The target is a cystatin-B-like protein from Anura, the frogs and toads, possibly a single domain of it: MAMVGGLGKSKPADEALQTLCDQVRPEVEAREGRTFSTFTAVECKTQVVSGTNYFIKVQVSDDEFIHVRVHKALPHEQGKLTLSACQGGKTKQDEILHF

The starting binder is a nanobody, numbered sequentially along its chain: QVQLQESGGGLVQAGGSLRLSCAASGNIYRINIMGWYRQAPGKERELVAGITSGGSTFYADSVKGRFTISRDNAKNTVYLQMNSLKPEDTAVYYCAVDAVTDENSVVGDDYWGQGTQVTVSS

Structure prediction before any mutation:
């Protein structure tokens, strides 16, 4: 167990998280080399740093999930979103861990 | 919604000190980040200092060693202790927070105060 920055408790996704995911979806698809038919945020852990890191479990098919990390910048940068990392090949049961 | 009330600004001689306060109130479930930003005439607003819900702090290089940020979680209040003030610290100082207003919300929103003037004379 390697805790860096302390991930928050997992929470179910809401509409705002889905909107955030939709904004980075094109870059996720580019990095994964695929176009997804489904891109549904299901849960998220947060890490508060200089800004906020969102670690998001995204459902991309009936039984296929990916984990996505998105950084939201501080207020003076108007909360700009940056796709930081992706981890493919996840299942519904895979816990969101730091990456 | 969320309101931020800043206080503590004013006129001070170079080398002096000021303490800024910012109280957040309203419909708040959790404050993720509280911070101070400043804008001098003709310049963009810049980060001065921030503090996370976990107590981690970060500072602009220009204020390290002179300014100290702290928070009182019970009062939803952030403080900026400004020591060894220089004329180049003259600016409008703004408090801002990243906060969630509902227990079920995941994504925080940004809220800004109205600003308080700090003027450092030589």
């Amino acid at each position: 167990m390697a805790m860096v920055g302390g991930l928050g408790k997992s929470k179910p996704a809401d509409e705002a998280l889905q909107t955030l995911c939709d904004q980075v979806r094109p870059e996720v698809e580019a990095r994964e080399g695929r176009t997804f038919s489904t891109f549904t945020a299901v849960e998220c852990k947060t890490q508060v740093v200089s800004g906020t890191n969102y670690f998001i479990k995204v459902q991309v098919s009936d039984d296929e999930f990916i984990h996505v990390r998105v950084h939201k910048a501080l207020p003076h940068e108007q909360g700009k979103l940056t796709l930081s990392a992706c981890q493919g090949g996840k299942t519904k049961q895979d816990e969101i861990l730091h990456f | 919604q969320v309101q931020l009330q800043e206080s503590g600004g004013g006129l001070v001689q170079a080398g002096g000190s000021l303490r800024l306060s910012c109280a957040a109130s309203g419909n708040i479930y959790r404050i993720n980040i509280m911070g101070w930003y400043r804008q001098a005439p003709g310049k963009e607003r810049e980060l001065v200092a921030g503090i996370t819900s976990g107590g981690s702090t970060f500072y602009a290089d220009s204020v390290k060693g002179r300014f100290t940020i702290s928070r009182d979680n019970a009062k939803n209040t952030v403080y900026l202790q400004m020591n060894s003030l220089k004329p180049e610290d003259t600016a409008v100082y703004y408090c801002a927070v990243d906060a969630v207003t509902d227990e079920n919300s995941v994504v925080g929103d940004d809220y800004w105060g109205q600003g308080t003037q700090v003027t450092v004379s030589s």

All structures and effects described here are model-based predictions, and none has been tested experimentally.

The binder's CDR3 lies along the target's helix and strands, with V106 and V107 both against target Y54. Binder D98 and D110 form salt bridges with target K72. CDR1 and CDR2 cover the target's V48 to G51 stretch, while the framework meets target L74, P75 and H76. Each variant is compared with the running best, initially this design.

What does I33->T do in CDR1?

It is predicted to be tolerated, and the running best stays unchanged. Isoleucine rests against target V48, G51 and L74, whereas the smaller threonine only grazes these and V49. Its branched shape and methyl group may preserve enough of the fit.

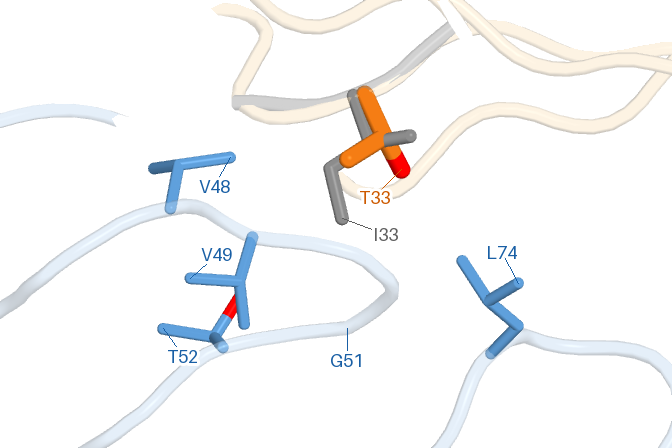
I33->T near target V48, G51 and L74, with the old side chain gray, the new one orange and target residues blue. Here and below, any dashes link polar atoms that lie close in one sampled model; the text goes by what most predictions agree on, which may be fewer bonds.

How does F58->H fare in CDR2?

Computed binding goes down sharply. Phenylalanine lies against target S50 and L74; histidine instead hydrogen-bonds to the backbone of target M1 and touches M3. Binder L47 also loses target L74, suggesting that the more polar ring unsettles a shared hydrophobic patch.

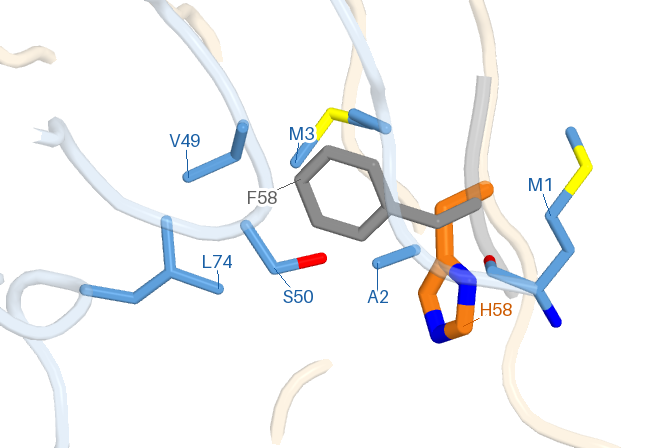
F58->H with target M1, M3, S50 and L74.

What happens with V106->L in CDR3?

This variant is expected to be a weaker binder. Leucine keeps valine's contact and backbone hydrogen bond with target D14, but trades target C44 and Y54 for K11, A13 and L17. Binder G108 loses its hydrogen bond to target Y54, and binder Y37 leaves target P75. Leucine branches farther from the backbone, which may suit this pocket poorly.

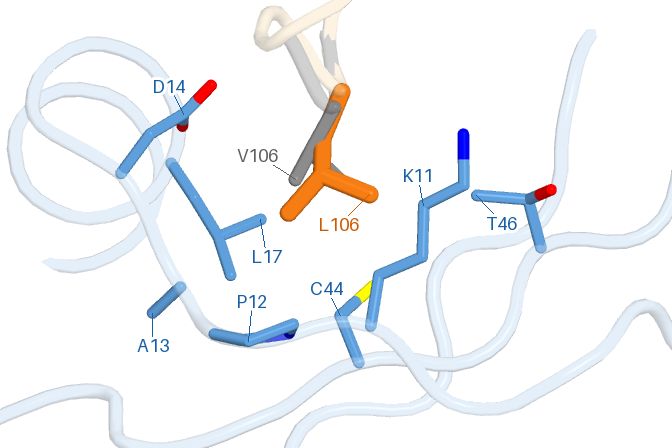
V106->L with target K11, A13, D14, L17 and C44.

And S105->R, one residue earlier?

The edit is predicted to be neutral and is not kept. Serine only brushes target K11 and D14, and arginine adds just a glancing contact with A16. No salt bridge forms with target D14.

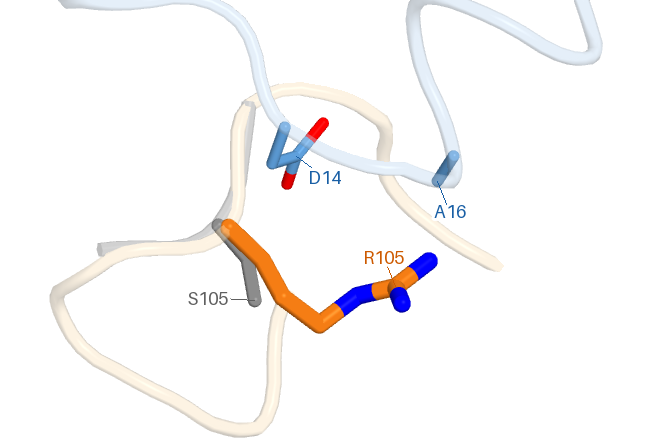
S105->R with target D14 and A16.

What comes of pairing S56->R with V106->I?

Computed binding goes up, and both edits enter the running best. Position 56, in CDR2, has no lasting target contact before or after. Isoleucine at 106 reaches target K11, A13 and L17 as leucine does, yet retains C44 and Y54, along with the backbone hydrogen bond to D14. Extra hydrophobic bulk with valine-like branching is a plausible explanation, but neither edit is tested alone.

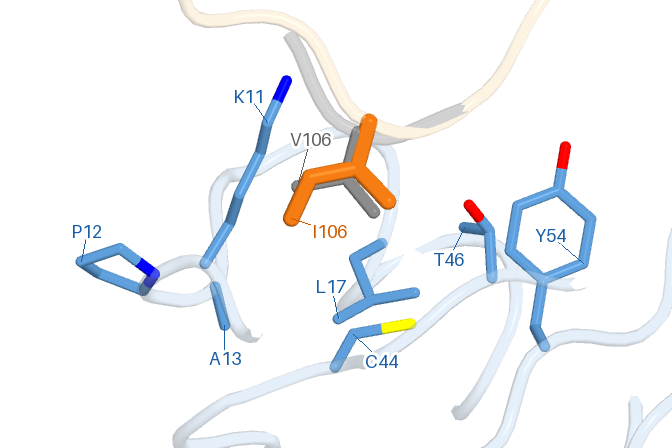
V106->I with target K11, A13, L17, C44 and Y54.

What is the effect of Y29->F in CDR1?

Computed binding is essentially unchanged, so tyrosine stays. Neither ring makes steady contact with the target, so removing the hydroxyl probably alters little at the interface.

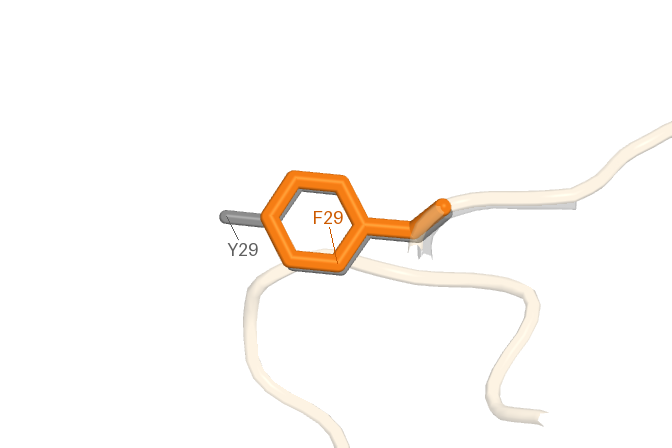
Y29->F, with no target residue close enough to be drawn.

How does the binder respond to T52->L in CDR2?

The edit is predicted to be damaging. Threonine touches target V48 in the running best, and leucine touches both V48 and V49. However, binder Y37 loses target P75, so the bulkier side chain may shift how the nanobody sits.

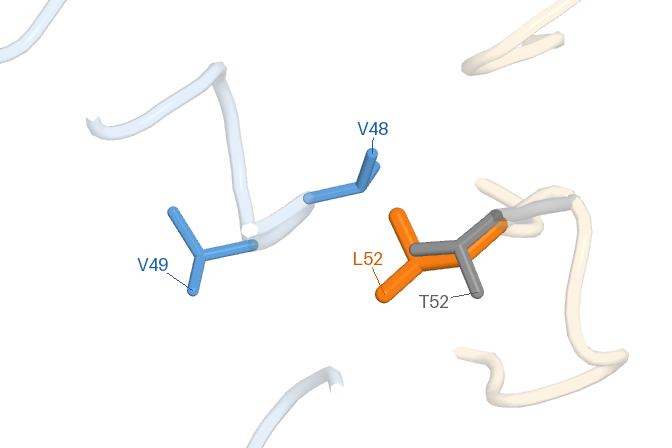
Binder T52->L with target V48 and V49.

What about I33->D?

It is predicted to be strongly deleterious. Where isoleucine nestles against target V48, G51 and L74, aspartate leaves the complex without a reliable modelled arrangement. Since threonine is tolerated, the likely problem is placing a charge against this nonpolar surface.

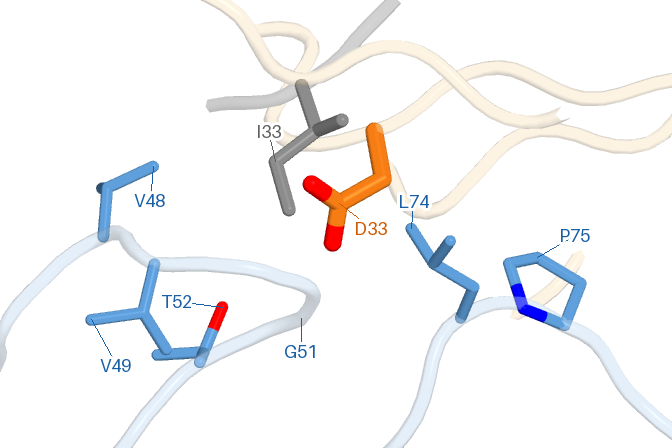
I33->D with target V48, G51 and L74.

Where does D109->I in CDR3 lead?

The variant is expected to be a stronger binder and becomes the running best. Aspartate and isoleucine both merely skim target K72, so the contacts do not explain the gain.

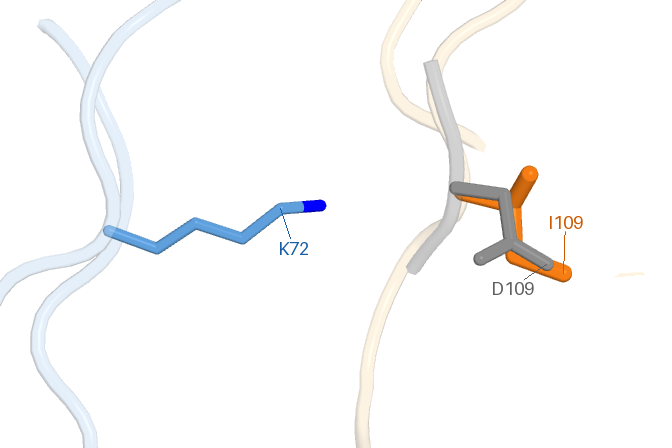
D109->I with target K72.

What does F58->P do?

Computed binding falls steeply. Phenylalanine's packing against target S50 and L74 shrinks to a faint touch on S50. Proline lacks the reach and also constrains the backbone. Together with the histidine variant, this suggests that the position needs a large nonpolar side chain.

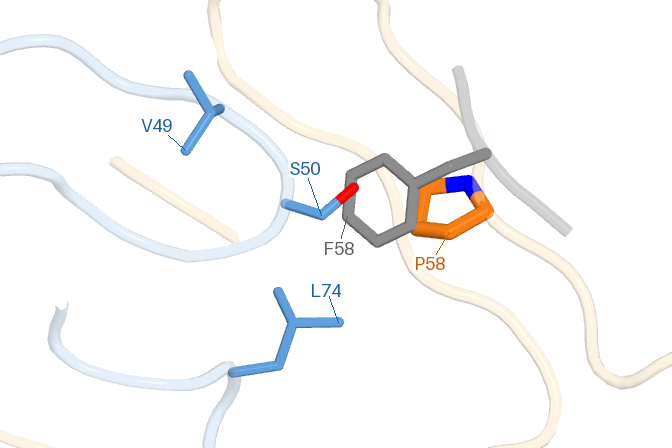
F58->P with target S50 and L74.

How does D110->S play out in CDR3?

It is predicted to be tolerated, though it is not carried forward. Serine keeps the contact with target P75 but gives up the salt bridge to target K72, and binder Y37 loses P75. The bridge seems to contribute little overall, as can happen when water competes for charged groups.

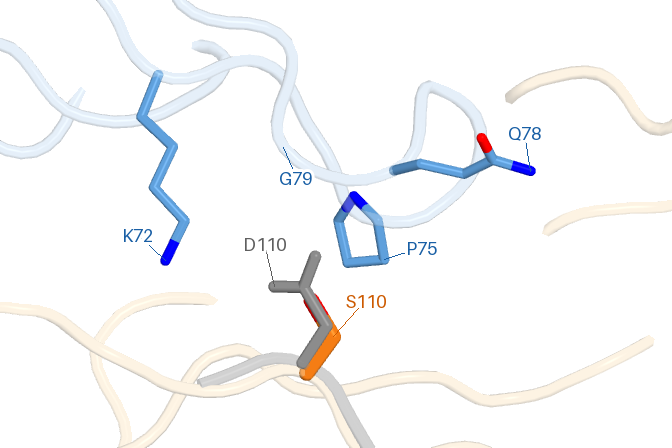
D110->S with target K72 and P75.

What if N104->K and D110->L come together?

The pair is predicted to be deleterious. At 104, asparagine grazes target D14, and lysine grazes D14 and K11. At 110, leucine replaces the salt bridge with packing against target K72, keeps P75 and adds Q78. Lysine near target K11 could be unfavorable, but the loss cannot be assigned to either edit.

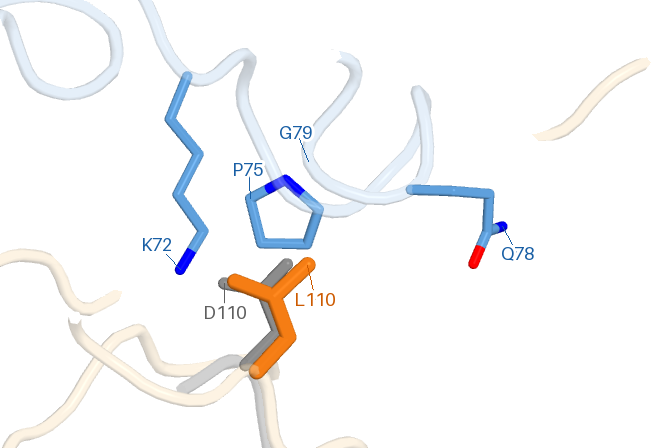
D110->L with target K72, P75 and Q78.

And D110->I by itself?

Computed binding holds about level, and aspartate remains in the running best. Isoleucine lies against target K72 and P75, with no salt bridge. The position evidently accepts a hydrophobic residue, but this one reaches no new partners.

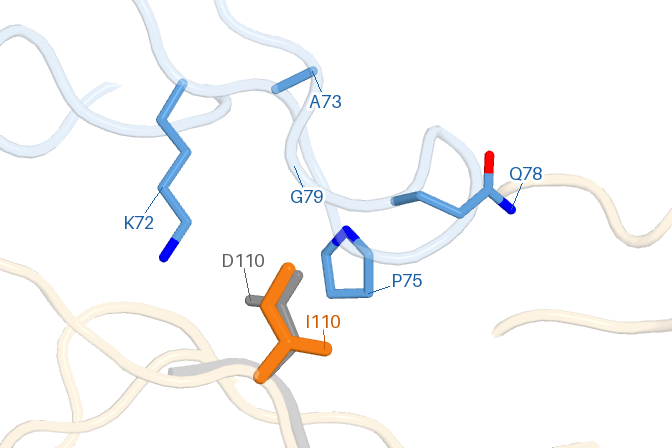
D110->I with target K72 and P75.

What follows from N104->L combined with I106->T?

This variant is expected to be a much weaker binder. Leucine at 104, like asparagine, hardly meets target D14. Threonine at 106 hydrogen-bonds to target D14 and keeps C44, but loses K11, A13, L17 and Y54. Polar bonding may be a poor substitute for that packing, although the two edits are not separated.

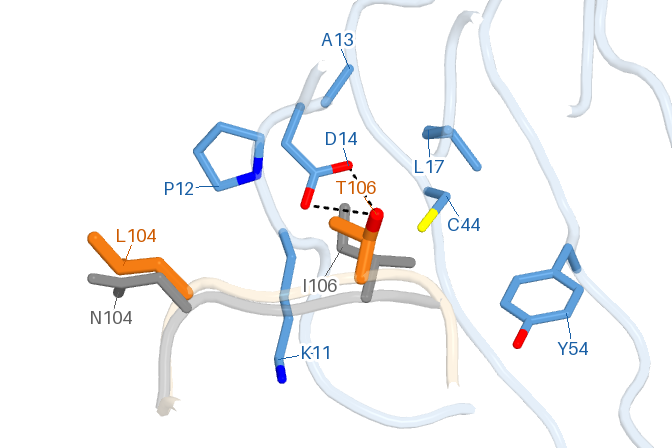
I106->T and N104->L with target K11, A13, D14, L17, C44 and Y54.

How does D110->F turn out?

It is predicted to be advantageous and joins the running best. In place of aspartate's salt bridge and P75 contact, the ring spreads across target K72, L74, P75, Q78 and G79. Binder D98 also loses its salt bridge to target K72, and binder G108 its hydrogen bond to target Y54. The broad aromatic face appears to outweigh these losses, covering more of the loop than serine, leucine or isoleucine does.

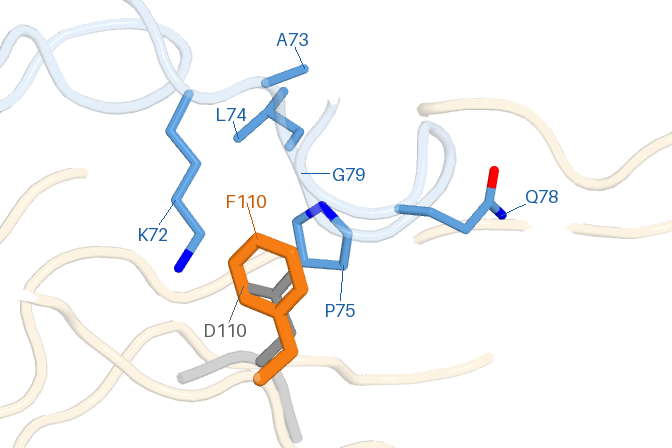
D110->F with target K72, L74, P75, Q78 and G79.

What happens with D98->S in CDR3?

The edit is predicted to be severely damaging and is dropped. Aspartate by now only brushes target T52 and K72, yet with serine no dependable complex is modelled. Such light contacts do not account for the loss; aspartate may help shape CDR3 or offset the nearby lysine's charge.

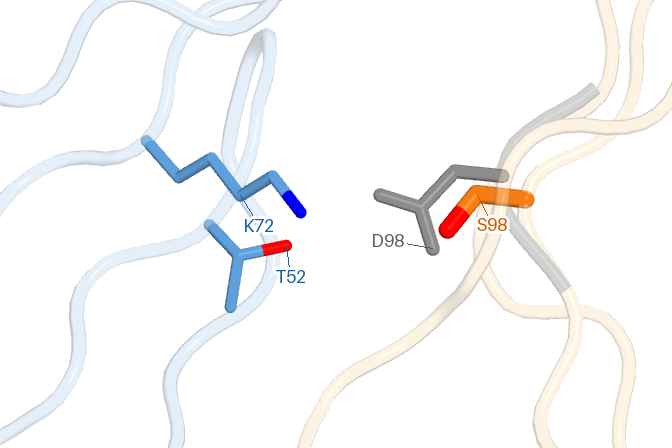
D98->S with target T52 and K72.

The best design overall carries S56->R, V106->I, D109->I and D110->F. Its interface is modelled with confidence, and it is expected to be a much stronger binder than the start: QVQLQESGGGLVQAGGSLRLSCAASGNIYRINIMGWYRQAPGKERELVAGITSGGRTFYADSVKGRFTISRDNAKNTVYLQMNSLKPEDTAVYYCAVDAVTDENSIVGIFYWGQGTQVTVSS

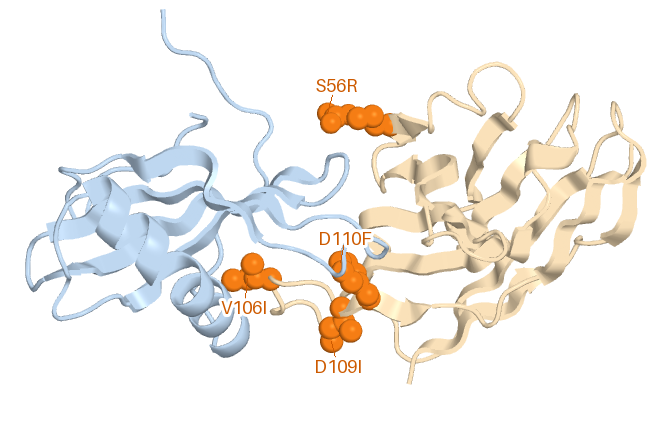
The whole final complex, with the target pale blue, the binder pale orange and side chains that differ from the start as orange spheres.

Against this target, the predictions favor well-shaped nonpolar side chains in two regions. At the pocket around target L17, C44 and Y54, they favor a hydrophobic residue branched near the backbone at binder 106, isoleucine in the best design, alongside V107. Around target L74 and P75, they favor phenylalanine at both binder 58 and 110, with framework Y37, L47 and W112 also in contact. Binder 33 suits an uncharged, branched residue facing target V48. They also favor keeping binder D98 and choosing isoleucine over aspartate at 109, for reasons the contacts leave open. Binder R56 accompanies a gain without proven credit, while 29 and 105 tolerate the edits tried.

The predictions argue against aspartate at binder 33, histidine or proline at 58, leucine at 52 or 106, and serine at 98. Threonine at 106 is suspect, though seen only in a pair. A new hydrogen bond or extra contact is not enough in itself when the surrounding packing is lost.